The target is acyl carrier protein from Bacteroidia, in a sequence that may be one domain of it: MITLNEFVAKFASEFDETPVEKFTPSTVYKELDEWGSLTALSIISMIDEEFDKFLTGADLRSVSTIEELYGLIQTK

The starting design is an antibody Fv, with heavy-chain residues marked H:, light-chain residues marked L:, target residues left unmarked, and each chain numbered sequentially: VH: QVQLLESGGKLVKPGGSLRLSCAASGFTLSDYSMIWIRQAPGKGLEWISYISQRGTVKIYADSLMGRFTISRDNAKNSLYLQMNSLRTEDTAVYYCARLELLVTPGGHLALPYAHWGQGTLVTVSS VL: DIVMTQSPLSLPVTPGEPASISCRSSQSVQFKKNVSFLEWYLQKPGQSPQLLIYLASNRLSGVPDRFSGSGSGTDFTLKISRVEAEDAGVYYCMQNKENPLTFGGGTKVEIK

Predicted structure:
Amino acid sequence: MITLNEFVAKFASEFDETPVEKFTPSTVYKELDEWGSLTALSIISMIDEEFDKFLTGADLRSVSTIEELYGLIQTK
Amino acid sequence: QVQLLESGGKLVKPGGSLRLSCAASGFTLSDYSMIWIRQAPGKGLEWISYISQRGTVKIYADSLMGRFTISRDNAKNSLYLQMNSLRTEDTAVYYCARLELLVTPGGHLALPYAHWGQGTLVTVSS
Amino acid sequence: DIVMTQSPLSLPVTPGEPASISCRSSQSVQFKKNVSFLEWYLQKPGQSPQLLIYLASNRLSGVPDRFSGSGSGTDFTLKISRVEAEDAGVYYCMQNKENPLTFGGGTKVEIK
């Protein structure tokens, strides 16, 4: 299982316009300016590819921060 | 000045329990994710556990087999490690450490552990 | 688990001379080209570990420029260009790519 460090780096890589320093474990990703349906789908796809787990939009809405999303993935 | 101070290490018998504390000063603990790491006498370093800023995410090394519980009390600026069913191989110096966010000049993220406490010694012996 | 193997185990060095420490991982710790999740720590006698290098080659602020890290993938090197007495201690590499986080066995640098 990849570390939180690698997960934050992978999460950040799905964004095209957001400066990398905006991505911390505590970042509330839904508040990022670039957050939207396309980036949400990109994150779901990355999680499926990396963890072989399929998350829904409801899953993404159920947590707030990048580290909480990482924790949620562990439970699926 | 950022400081982490572990306490609570002492001699305990196998099968016993012990709670370690890590007191933070010079910064607000609730802004940081934290870990515990241990070092057996004369041996290398072993990661034990991780806890998120709000305590909602906890991760443990599989080798601990559910015997240890990480927790935090952000109002007291403190981190804890509850150790149960202690074994002689748990004899070690226990460190807490703070996760740092660093960005390289090339724009790459890193989450290393730049601030460590001084350690507290746990001895498990009959 | 990713096994981290360091060599040498012990490295006696004359002050002012260079030192070189090797770290190898059992699997790649590379995230992408020229980015590897590899850290170097120094534990001086009687002290807790201190971070020197992150992402294989980046010095933490305040670390002297005589320390340099290099390598990628599975093979990494820490170099000290001119060893000083204060550099004595045990050096550890650590991978931060996969849980559990794992450290090398350590390299003890001694001043002759």
């Amino acid at each position: 299982m990849i570390t939180l460090n690698e997960f934050v780096a992978k999460f950040a890589s799905e964004f095209d316009e957001t400066p990398v320093e905006k991505f911390t474990p505590s970042t509330v990703y839904k508040e990022l300016d670039e957050w939207g349906s396309l980036t949400a789908l990109s994150i779901i796809s990355m999680i499926d590819e990396e963890f072989d787990k399929f998350l829904t939009g409801a899953d993404l809405r159920s947590v707030s921060t990048i580290e909480e999303l990482y924790g949620l993935i562990q439970t699926k | 000045q950022v400081q982490l101070l572990e306490s609570g290490g002492k001699l305990v018998k196998p099968g016993g329990s012990l709670r370690l504390s890590c007191a933070a000063s010079g910064f607000t603990l609730s802004d940081y994710s934290m870990i515990w790491i241990r070092q057996a006498p004369g041996k290398g370093l072993e990661w034990i556990s991780y806890i998120s800023q709000r305590g909602t995410v906890k991760i443990y090394a599989d080798s601990l087999m559910g015997r240890f519980t990480i927790s935090r009390d952000n109002a007291k600026n403190s981190l804890y490690l509850q150790m149960n069913s202690l074994r002689t191989e748990d004899t070690a110096v226990y460190y807490c450490a703070r996760l740092e966010l660093l960005v390289t000049p090339g724009g790459h993220l890193a989450l290393p552990y730049a601030h460590w406490g001084q350690g507290t010694l746990v001895t498990v012996s009959s | 688990d990713i096994v981290m193997t360091q060599s040498p185990l012990s490295l006696p060095v004359t002050p002012g001379e260079p030192a070189s420490i090797s770290c190898r991982s059992s699997q790649s710790v590379q995230f992408k080209k020229n980015v590897s999740f590899l850290e170097w720590y120094l534990q001086k006698p009687g002290q807790s570990p201190q971070l020197l290098i992150y992402l294989a080659s980046n010095r933490l602020s305040g670390v002297p420029d005589r320390f340099s890290g290099s390598g990628s993938g599975t093979d990494f090197t820490l170099k000290i260009s001119r060893v000083e007495a204060e550099d004595a201690g045990v050096y550890y590499c650590m991978q931060n790519k996969e849980n559990p986080l794992t450290f090398g066995g350590g390299t003890k640098v001694e001043i002759k």

Every structure and every verdict on binding here is computed from a modelled interface, not measured.

## H:Leu111 and L:Phe37

What happens if a charge goes into each chain at once, with H:Leu111Asp in CDR-H3 and L:Phe37Arg in CDR-L1?

The modelled interaction gets much weaker, and the starting design remains the working design. H:Leu111 packs on the target's Asn5, Val8 and Pro25, and its backbone hydrogen-bonds to Asn5. L:Phe37 packs on Asn5 and Glu6. The model finds no reliable placement for either new side chain, so their contacts can't be read. One likely problem is that Asp puts a negative charge where a greasy side chain had been packing.

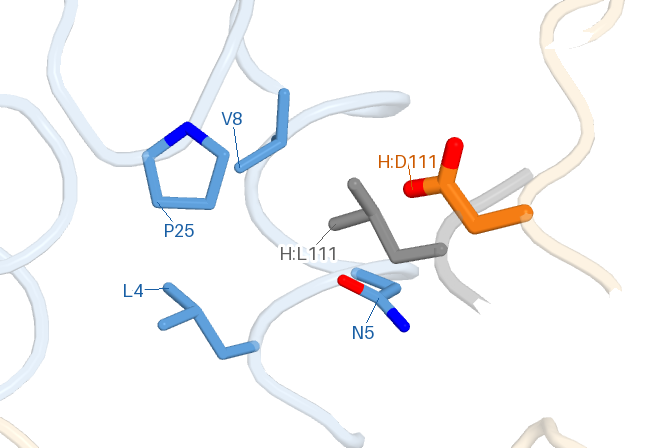
H:Leu111Asp, with the old side chain in gray, the new one in orange and the target's Leu4, Asn5, Val8 and Pro25 in blue. Dashes in these pictures mark polar contacts in a single prediction; the text counts only contacts that most of the models share.

## L:Glu98 and L:Asn99

Two neighbours in CDR-L3 change together: L:Glu98Thr and L:Asn99Leu. Can the loop absorb both?

Not according to the prediction: the modelled interaction gets weaker, and neither mutation is kept. Position 98 makes only slight contact with Met1, Ile2 and Thr3, before and after. L:Asn99 does more, pairing backbone to backbone with Met1, packing on Thr3 and hydrogen-bonding to Tyr70. Leu keeps the backbone pairing and packs on Met1 and Thr3, but the bond to Tyr70 is gone. That loss may matter, since a Leu side chain cannot hydrogen-bond.

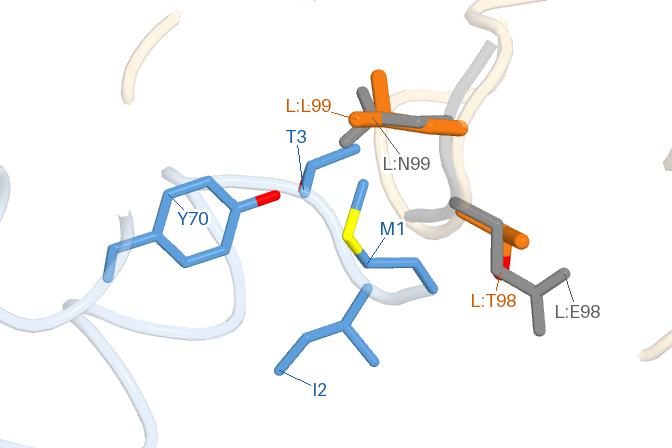
L:Asn99Leu and L:Glu98Thr beside the target's Met1, Ile2, Thr3 and Tyr70.

## H:Tyr50 and H:Leu111

Suppose one ring shrinks while another appears: H:Tyr50His in CDR-H2 and H:Leu111Tyr in CDR-H3. Is that a fair trade?

The design is predicted to bind more weakly, so the working design stands. H:Tyr50 had packed on Leu4 and hydrogen-bonded to Glu67; His manages only slight contact with Leu4 and Asn5. Tyr at 111 still packs on Asn5 and Val8, and its side chain hydrogen-bonds to the backbone of Phe23, but the packing on Pro25 and the backbone bond to Asn5 disappear. Nearby, H:Ser52 gains a bond to Glu67 while H:Ser33 and H:Gln53 lose theirs. The smaller His may simply reach less of the target, though the two mutations can't be separated.

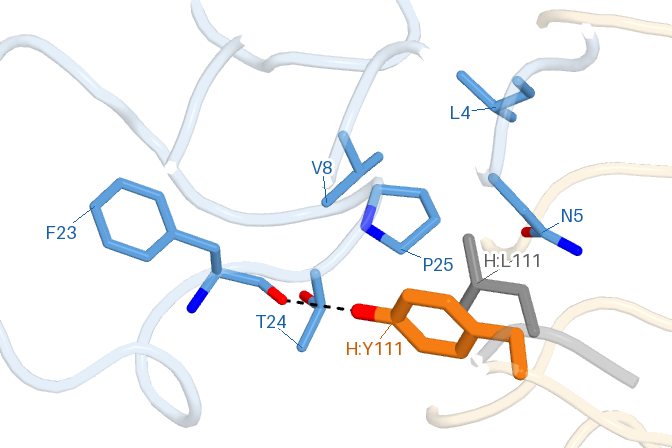
H:Leu111Tyr near the target's Leu4, Asn5, Val8, Phe23, Thr24 and Pro25.

## H:Leu102 and L:Lys97

H:Leu102Phe enlarges a CDR-H3 side chain, and L:Lys97Leu removes a charge from CDR-L3. Which way does the design go?

The modelled interaction becomes much weaker, and both mutations are dropped. H:Leu102 has no steady contact with the target. L:Lys97 has several: a backbone pairing with Thr3, packing on Glu6 and a salt bridge to Glu6. Neither replacement can be placed with confidence. Uncharged Leu cannot form that salt bridge, which probably contributes to the loss.

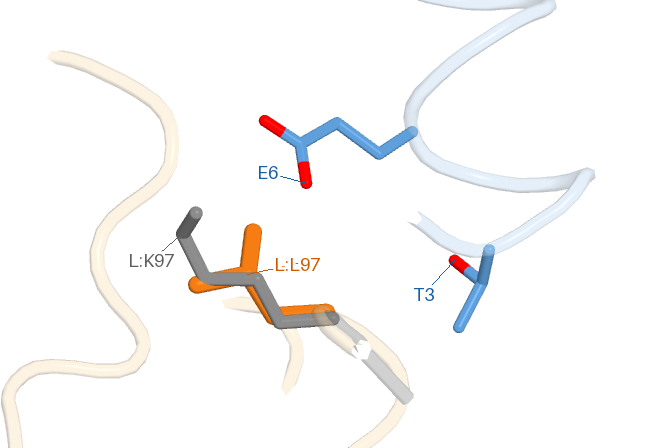
L:Lys97Leu with the target's Thr3 and Glu6.

## H:Ser52 and H:Arg54

Would two larger rings in CDR-H2 help, in the form of H:Ser52His and H:Arg54Tyr?

The prediction is a weaker interaction, and the working design is unchanged. His52 actually adds contact, packing on Leu4 as well as on the Glu67 that Ser already touched. Tyr54 has no steady contact, whereas Arg54 had formed a salt bridge with Glu68. One contact is gained and another lost, and this pair alone doesn't show which mutation does the harm.

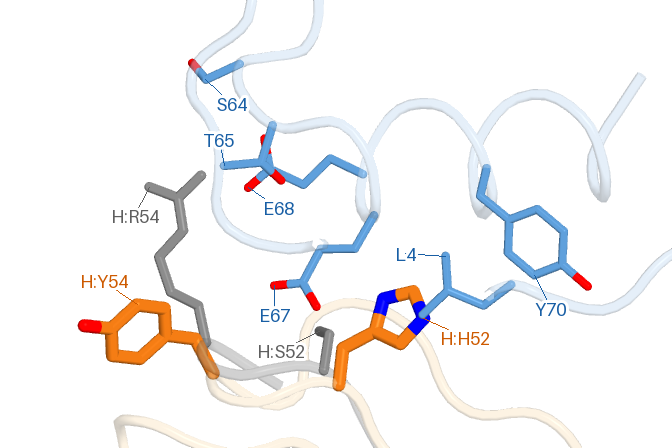
H:Ser52His and H:Arg54Tyr, with the target's Leu4, Ser64, Thr65, Glu67, Glu68 and Tyr70.

## H:Thr56 and H:Gly107

Now a light touch: H:Thr56Ser in CDR-H2 and H:Gly107Asp in CDR-H3. Does either matter?

Together they leave the modelled interaction about where it was, and they are not carried forward. Position 56 grazes Glu68 with either residue. Position 107 goes from a slight brush with Val20 to real packing on it. Asp's negative charge finds no basic partner there, which may be why the extra contact brings no benefit.

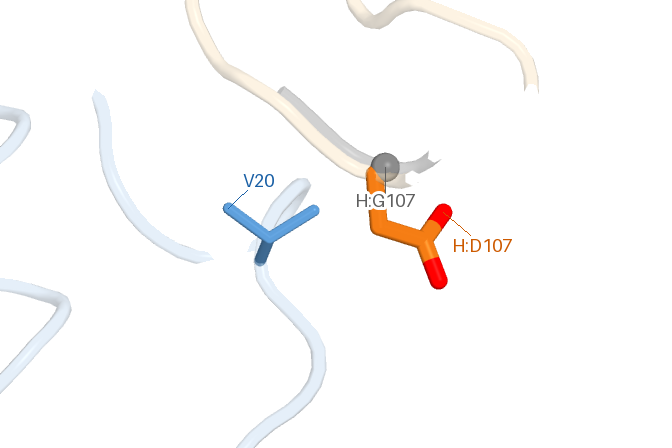
H:Gly107Asp beside the target's Val20.

## H:Ser33 and H:Gln53

Consider H:Ser33Thr in CDR-H1 with H:Gln53Ile in CDR-H2. Does adding greasy surface near Glu67 pay?

Here the modelled interaction gets stronger, and both mutations enter the working design. Yet the contacts hardly move. Thr33 keeps the hydrogen bond to Glu67, while Ile53 keeps its packing on Ser26 and its backbone bond to Glu67. Across the interface, L:Lys97 gains a backbone bond to Thr3. Perhaps nonpolar Ile is less costly to bury than Gln, but the contacts alone don't prove it.

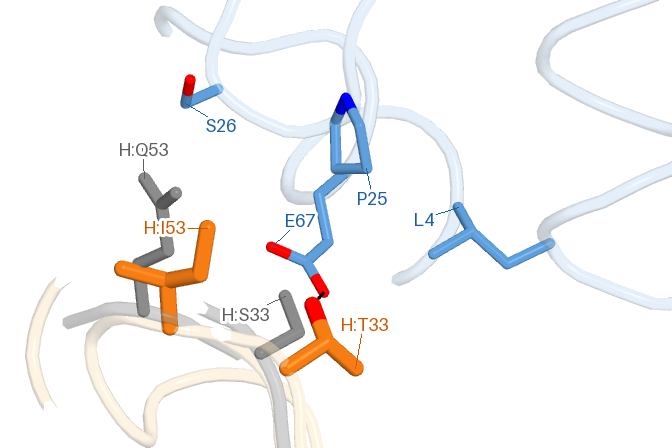
H:Gln53Ile and H:Ser33Thr around the target's Leu4, Pro25, Ser26 and Glu67.

## H:Gly107 and H:Ala110

Position 107 returns, this time with a positive charge: H:Gly107Lys, alongside H:Ala110Ser, both in CDR-H3. What does the opposite charge do?

The predicted binding improves, and both mutations are carried forward. Gly107 only brushed Val20; Lys107 packs on it and forms a salt bridge with Glu21. Position 110 stays in slight contact with Asn5, and H:Leu109 now also packs on Ala9. The attraction between Lys and the acidic Glu21 is the likeliest source of the gain, though Ser110 came with it.

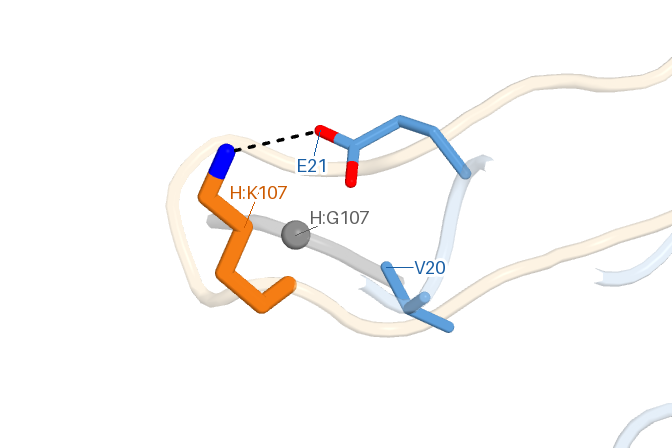
H:Gly107Lys with the target's Val20 and Glu21.

## H:Val57 and L:Asn96

If a little more reach is good, why not try H:Val57Gln in CDR-H2 and L:Asn96Gln in CDR-L3?

The modelled interaction gets weaker, so neither is kept. Gln57 does extend its packing, from Gly71 to Tyr70 as well. L:Asn96, however, had backbone bonds to Thr3 and Asn5, a side-chain bond to Thr3 and packing on Asn5. Gln retains only the backbone bond to Thr3 and the packing. Its longer side chain may not suit the place Asn filled.

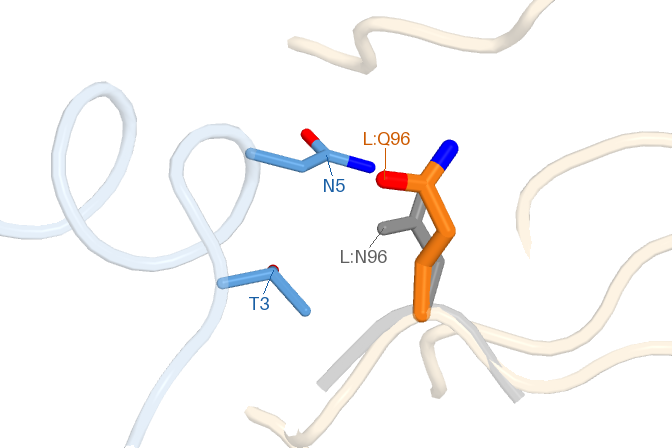
L:Asn96Gln near the target's Thr3 and Asn5.

## H:Tyr50, H:Lys107 and L:Phe31

Three mutations arrive at once: H:Tyr50Asn, H:Lys107Gly and L:Phe31Trp in CDR-L1. Can a larger aromatic ring offset two smaller residues?

It does not: the predicted interaction is much weaker, and the working design stays put. Asn50 has no steady contact in place of Tyr's packing on Leu4 and bond to Glu67. Gly107 gives up the salt bridge to Glu21. Trp31 packs on Ala9, Lys10 and Ser13 but leaves Glu6. Small Asn and Gly cannot replace what the larger side chains reached, a plausible reason for the drop, with Trp's share unknown.

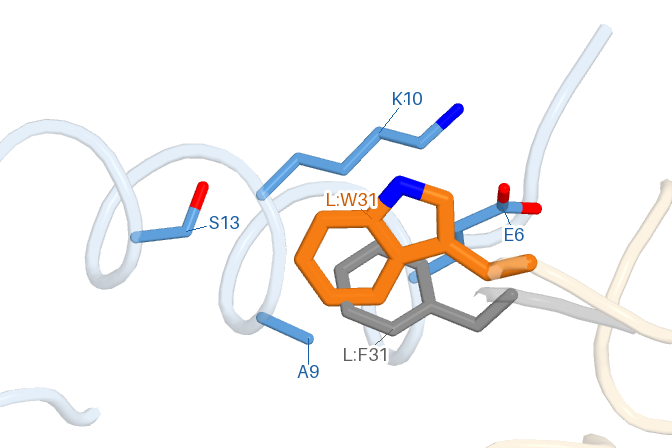
L:Phe31Trp beside the target's Glu6, Ala9, Lys10 and Ser13.

## L:Asn96 and L:Leu101

How much change does CDR-L3 tolerate if L:Asn96Arg is joined by L:Leu101Ser?

Very little, by this prediction. The modelled interaction weakens greatly, and both mutations are set aside. L:Asn96 holds Thr3 and Asn5 through hydrogen bonds and packing, while L:Leu101 only grazes Thr3. The model commits to no position for either replacement. Arg is far bulkier than Asn and may not fit the same space.

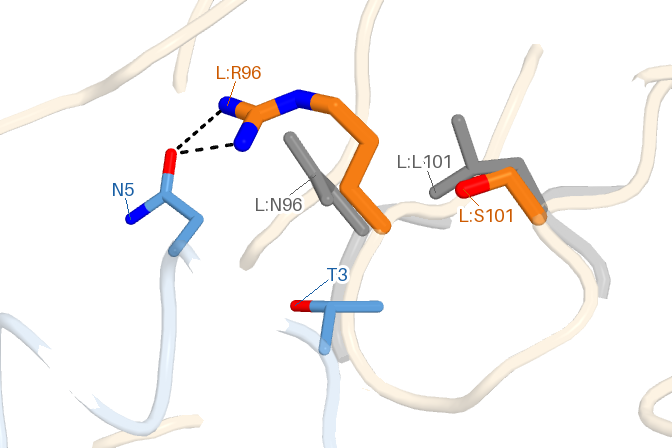
L:Asn96Arg and L:Leu101Ser with the target's Thr3 and Asn5.

## H:Ile53 and L:Asn96

What if H:Ile53Gln restores the original residue while L:Asn96Gly strips a side chain away?

The design is predicted to bind much more weakly, and Ile53 and Asn96 both stay. Gln53 trades packing on Ser26 for a side-chain hydrogen bond to it and keeps the backbone bond to Glu67. Gly96 retains only a backbone bond to Thr3. With no side chain, Gly can't bond to Thr3 as Asn did, a likely part of the loss.

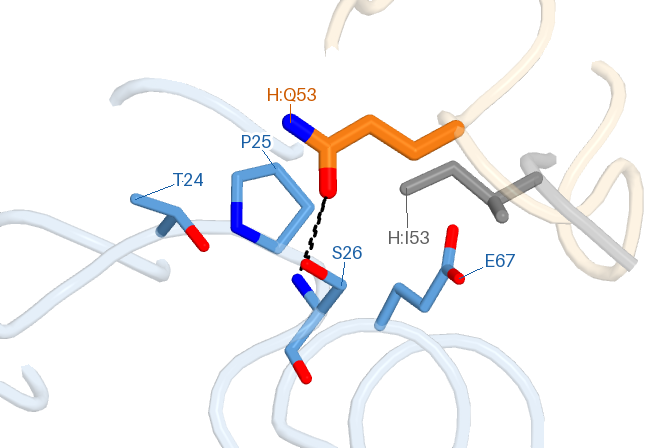
H:Ile53Gln with the target's Thr24, Pro25, Ser26 and Glu67.

## H:Ile53, L:Phe31 and L:Phe37

Three greasy side chains are exchanged for other greasy ones: H:Ile53Leu, L:Phe31Trp and L:Phe37Leu. Is greasiness enough?

Apparently not, as the modelled interaction gets much weaker and the working design holds. Leu53 repeats Ile's contacts. Trp31 packs on Ala9 and Lys10 but loses Glu6; Leu37 keeps Glu6 but loses Asn5. H:Tyr50 gains packing on Glu67, while L:Asn96 loses its backbone bond to Asn5. Shape may matter as much as polarity here, though no single mutation can be blamed.

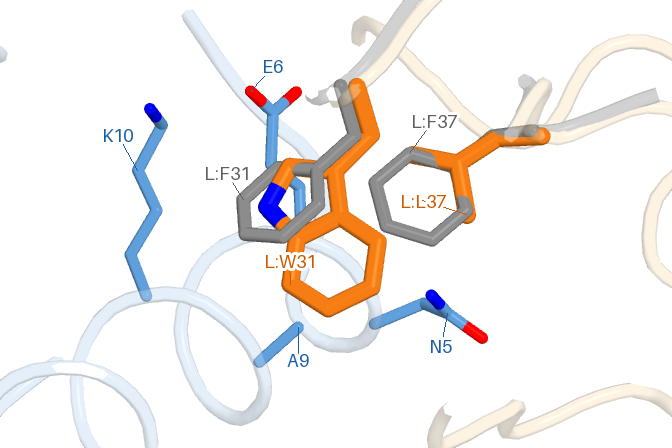
L:Phe31Trp and L:Phe37Leu around the target's Asn5, Glu6, Ala9 and Lys10.

## H:Leu101 and L:Glu98

Could a polar ring do better than Leu at the tip of the target's loop? The design pairs H:Leu101His in CDR-H3 with L:Glu98Gln in CDR-L3.

The predicted interaction strengthens, and both mutations join the working design. H:Leu101 only skimmed Glu21, Phe23 and Thr24. His101 packs on Glu21 and Thr24, and its side chain hydrogen-bonds to the backbone of Phe23. H:Lys107 also gains packing on Glu21, although L:Asn96 loses its side-chain bond to Thr3. Position 98 touches the target as slightly as before. His can hydrogen-bond where Leu can't, which probably helps.

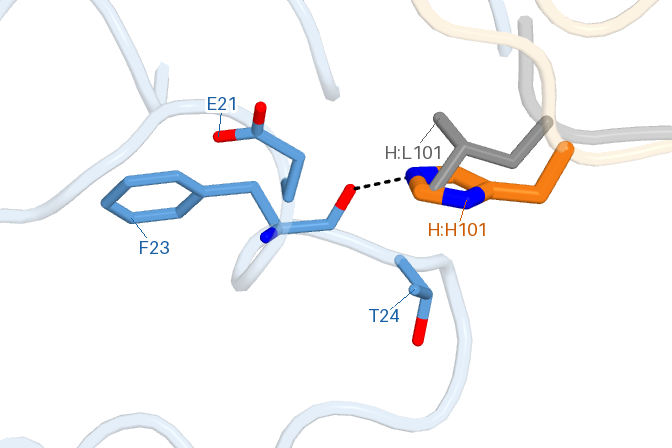
H:Leu101His near the target's Glu21, Phe23 and Thr24.

## H:Val103 and L:Phe37

These look like small steps: H:Val103Ala in CDR-H3 and L:Phe37Tyr in CDR-L1. Are they small in effect?

No, the modelled interaction gets much weaker, and neither is carried forward. Tyr37 keeps Phe's packing on Asn5 and Glu6. Ala103 is reduced to light contact with Val20 and Glu21, where Val had packed firmly. H:Lys107 also loses packing on Glu21, and H:Leu109 loses Ala9. Ala's smaller side chain may leave that patch underfilled, but Tyr's added polarity can't be cleared of blame.

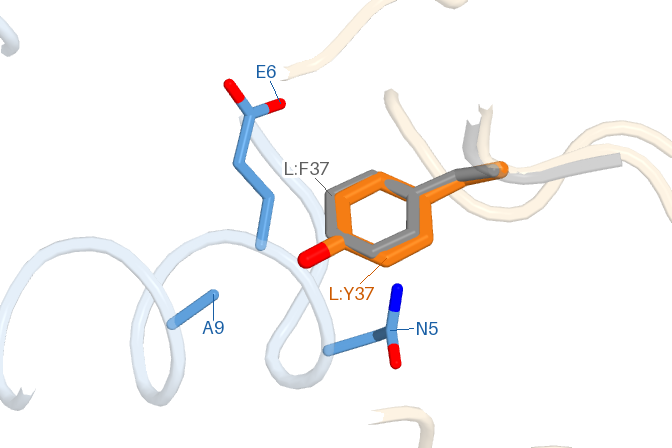
L:Phe37Tyr with the target's Asn5, Glu6 and Ala9.

## H:Val57, L:Asn99 and L:Leu101

What follows from H:Val57Thr, L:Asn99Met and L:Leu101Tyr together?

The predicted binding falls sharply, and the working design remains as it was. H:Val57 packs on Gly71, L:Asn99 bonds to Met1 and Tyr70 and packs on Thr3, and L:Leu101 lightly touches Thr3. None of the three replacements gets a dependable placement. Met cannot supply the side-chain hydrogen bond that Asn makes to Tyr70, one probable cost among several possible ones.

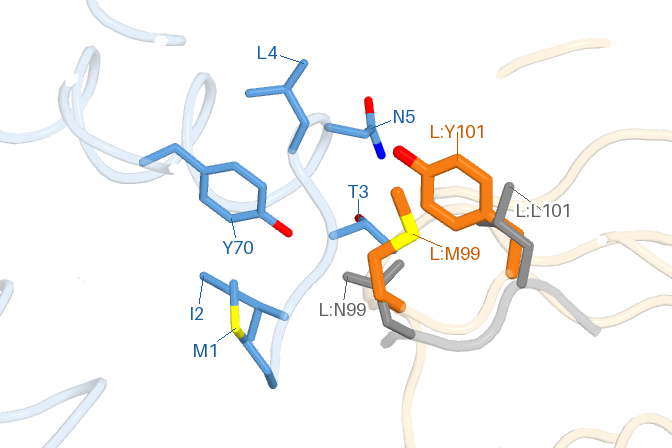
L:Asn99Met and L:Leu101Tyr, laid onto the earlier design's pose, with the target's Met1, Ile2, Thr3, Leu4, Asn5 and Tyr70.

## H:Tyr50 and H:Lys107

Can Val stand in for two polar side chains, through H:Tyr50Val and H:Lys107Val?

The model says the interaction becomes much weaker, so Tyr and Lys are retained. H:Tyr50 packs on Leu4 and Glu67 and hydrogen-bonds to Glu67; H:Lys107 packs on Val20 and Glu21 and forms a salt bridge with Glu21. The Val side chains have no trustworthy pose. Val can offer neither the hydrogen bond nor the salt bridge, which fits the decline.

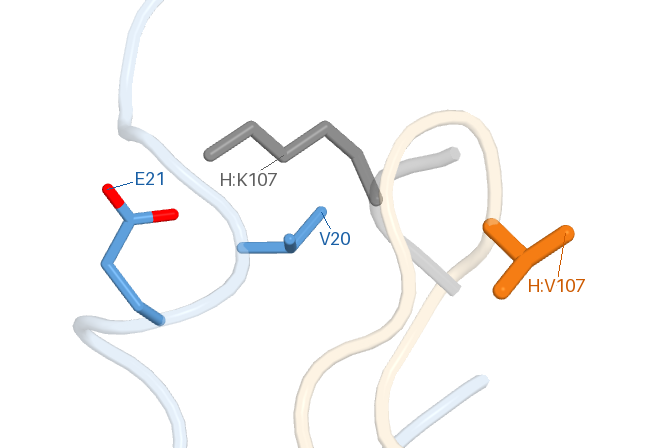
H:Lys107Val beside the target's Val20 and Glu21.

## H:Ser30, H:Arg54 and L:Gln98

Finally for this loop-by-loop questioning, is a lost salt bridge always a loss? The design combines H:Ser30Gly in CDR-H1, H:Arg54Ser in CDR-H2 and L:Gln98Glu, which restores the starting residue.

The modelled interaction gets stronger, and all three mutations are carried forward. Position 30 has no steady contact with either residue. Ser54 gives up Arg's salt bridge with Glu68 and gains nothing steady in return. Glu98 touches Met1, Ile2 and Thr3 as slightly as Gln did, while L:Asn96 recovers its side-chain bond to Thr3. These contacts don't clearly explain the improvement.

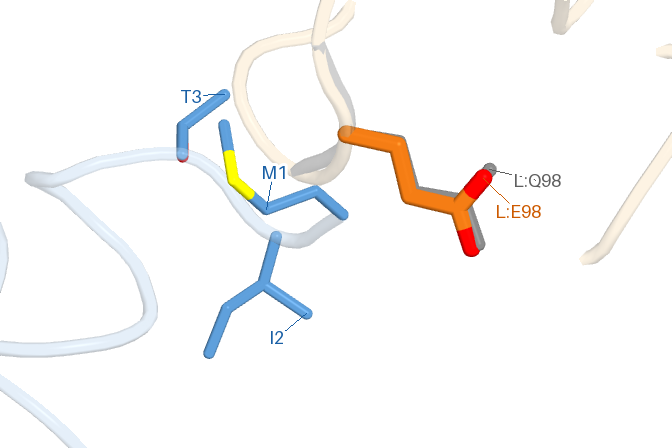
L:Gln98Glu with the target's Met1, Ile2 and Thr3.

This last working design is the overall best, with a modelled interaction much stronger than the starting design's: VH: QVQLLESGGKLVKPGGSLRLSCAASGFTLGDYTMIWIRQAPGKGLEWISYISISGTVKIYADSLMGRFTISRDNAKNSLYLQMNSLRTEDTAVYYCARLEHLVTPGKHLSLPYAHWGQGTLVTVSS VL: DIVMTQSPLSLPVTPGEPASISCRSSQSVQFKKNVSFLEWYLQKPGQSPQLLIYLASNRLSGVPDRFSGSGSGTDFTLKISRVEAEDAGVYYCMQNKENPLTFGGGTKVEIK

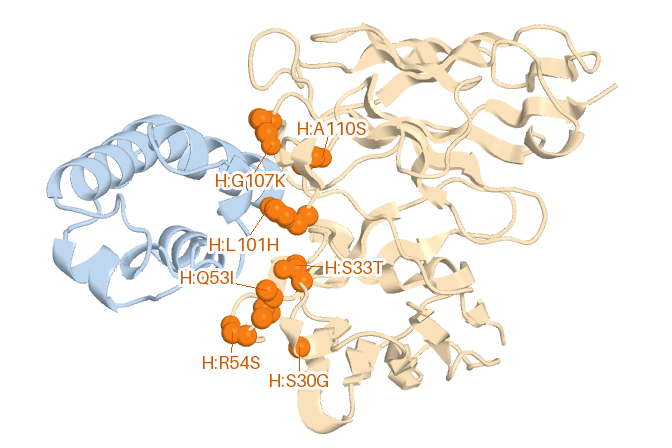
The whole final complex, with the target in pale blue, the binder in pale orange and the side chains that differ from the start as orange spheres.

## What this target wants from a binder

The predictions favor a greasy heavy-chain core with polar contacts around it. H:Leu111 and H:Leu109 pack near Val8, and H:Val103 packs on Val20 and Glu21. Asp or Tyr at 111, and Ala at 103, appear only in weaker designs. H:Tyr50 should keep both its bulk and its hydrogen bond to Glu67, since His, Asn and Val all accompany losses.

Glu21 favors a positive partner: Lys at H:107 comes with a gain, Asp with no real change. His at H:101 suits the neighbouring loop. Not every acid needs an answer, because the salt bridge to Glu68 can go without apparent harm.

On the light chain, keep Phe at 31 and 37, Asn at 96 and 99, and Lys at 97. These hold the target's first residues and the start of its helix, and every replacement tried there belongs to a weaker design. L:98 looks more forgiving, with Glu and Gln both found in improved designs.

Avoid bulk, charge or lost hydrogen bonds at these light-chain positions, and don't judge a mutation by added contacts alone. Because every design changed more than one residue, each of these lessons is a lead to test singly, not a settled rule.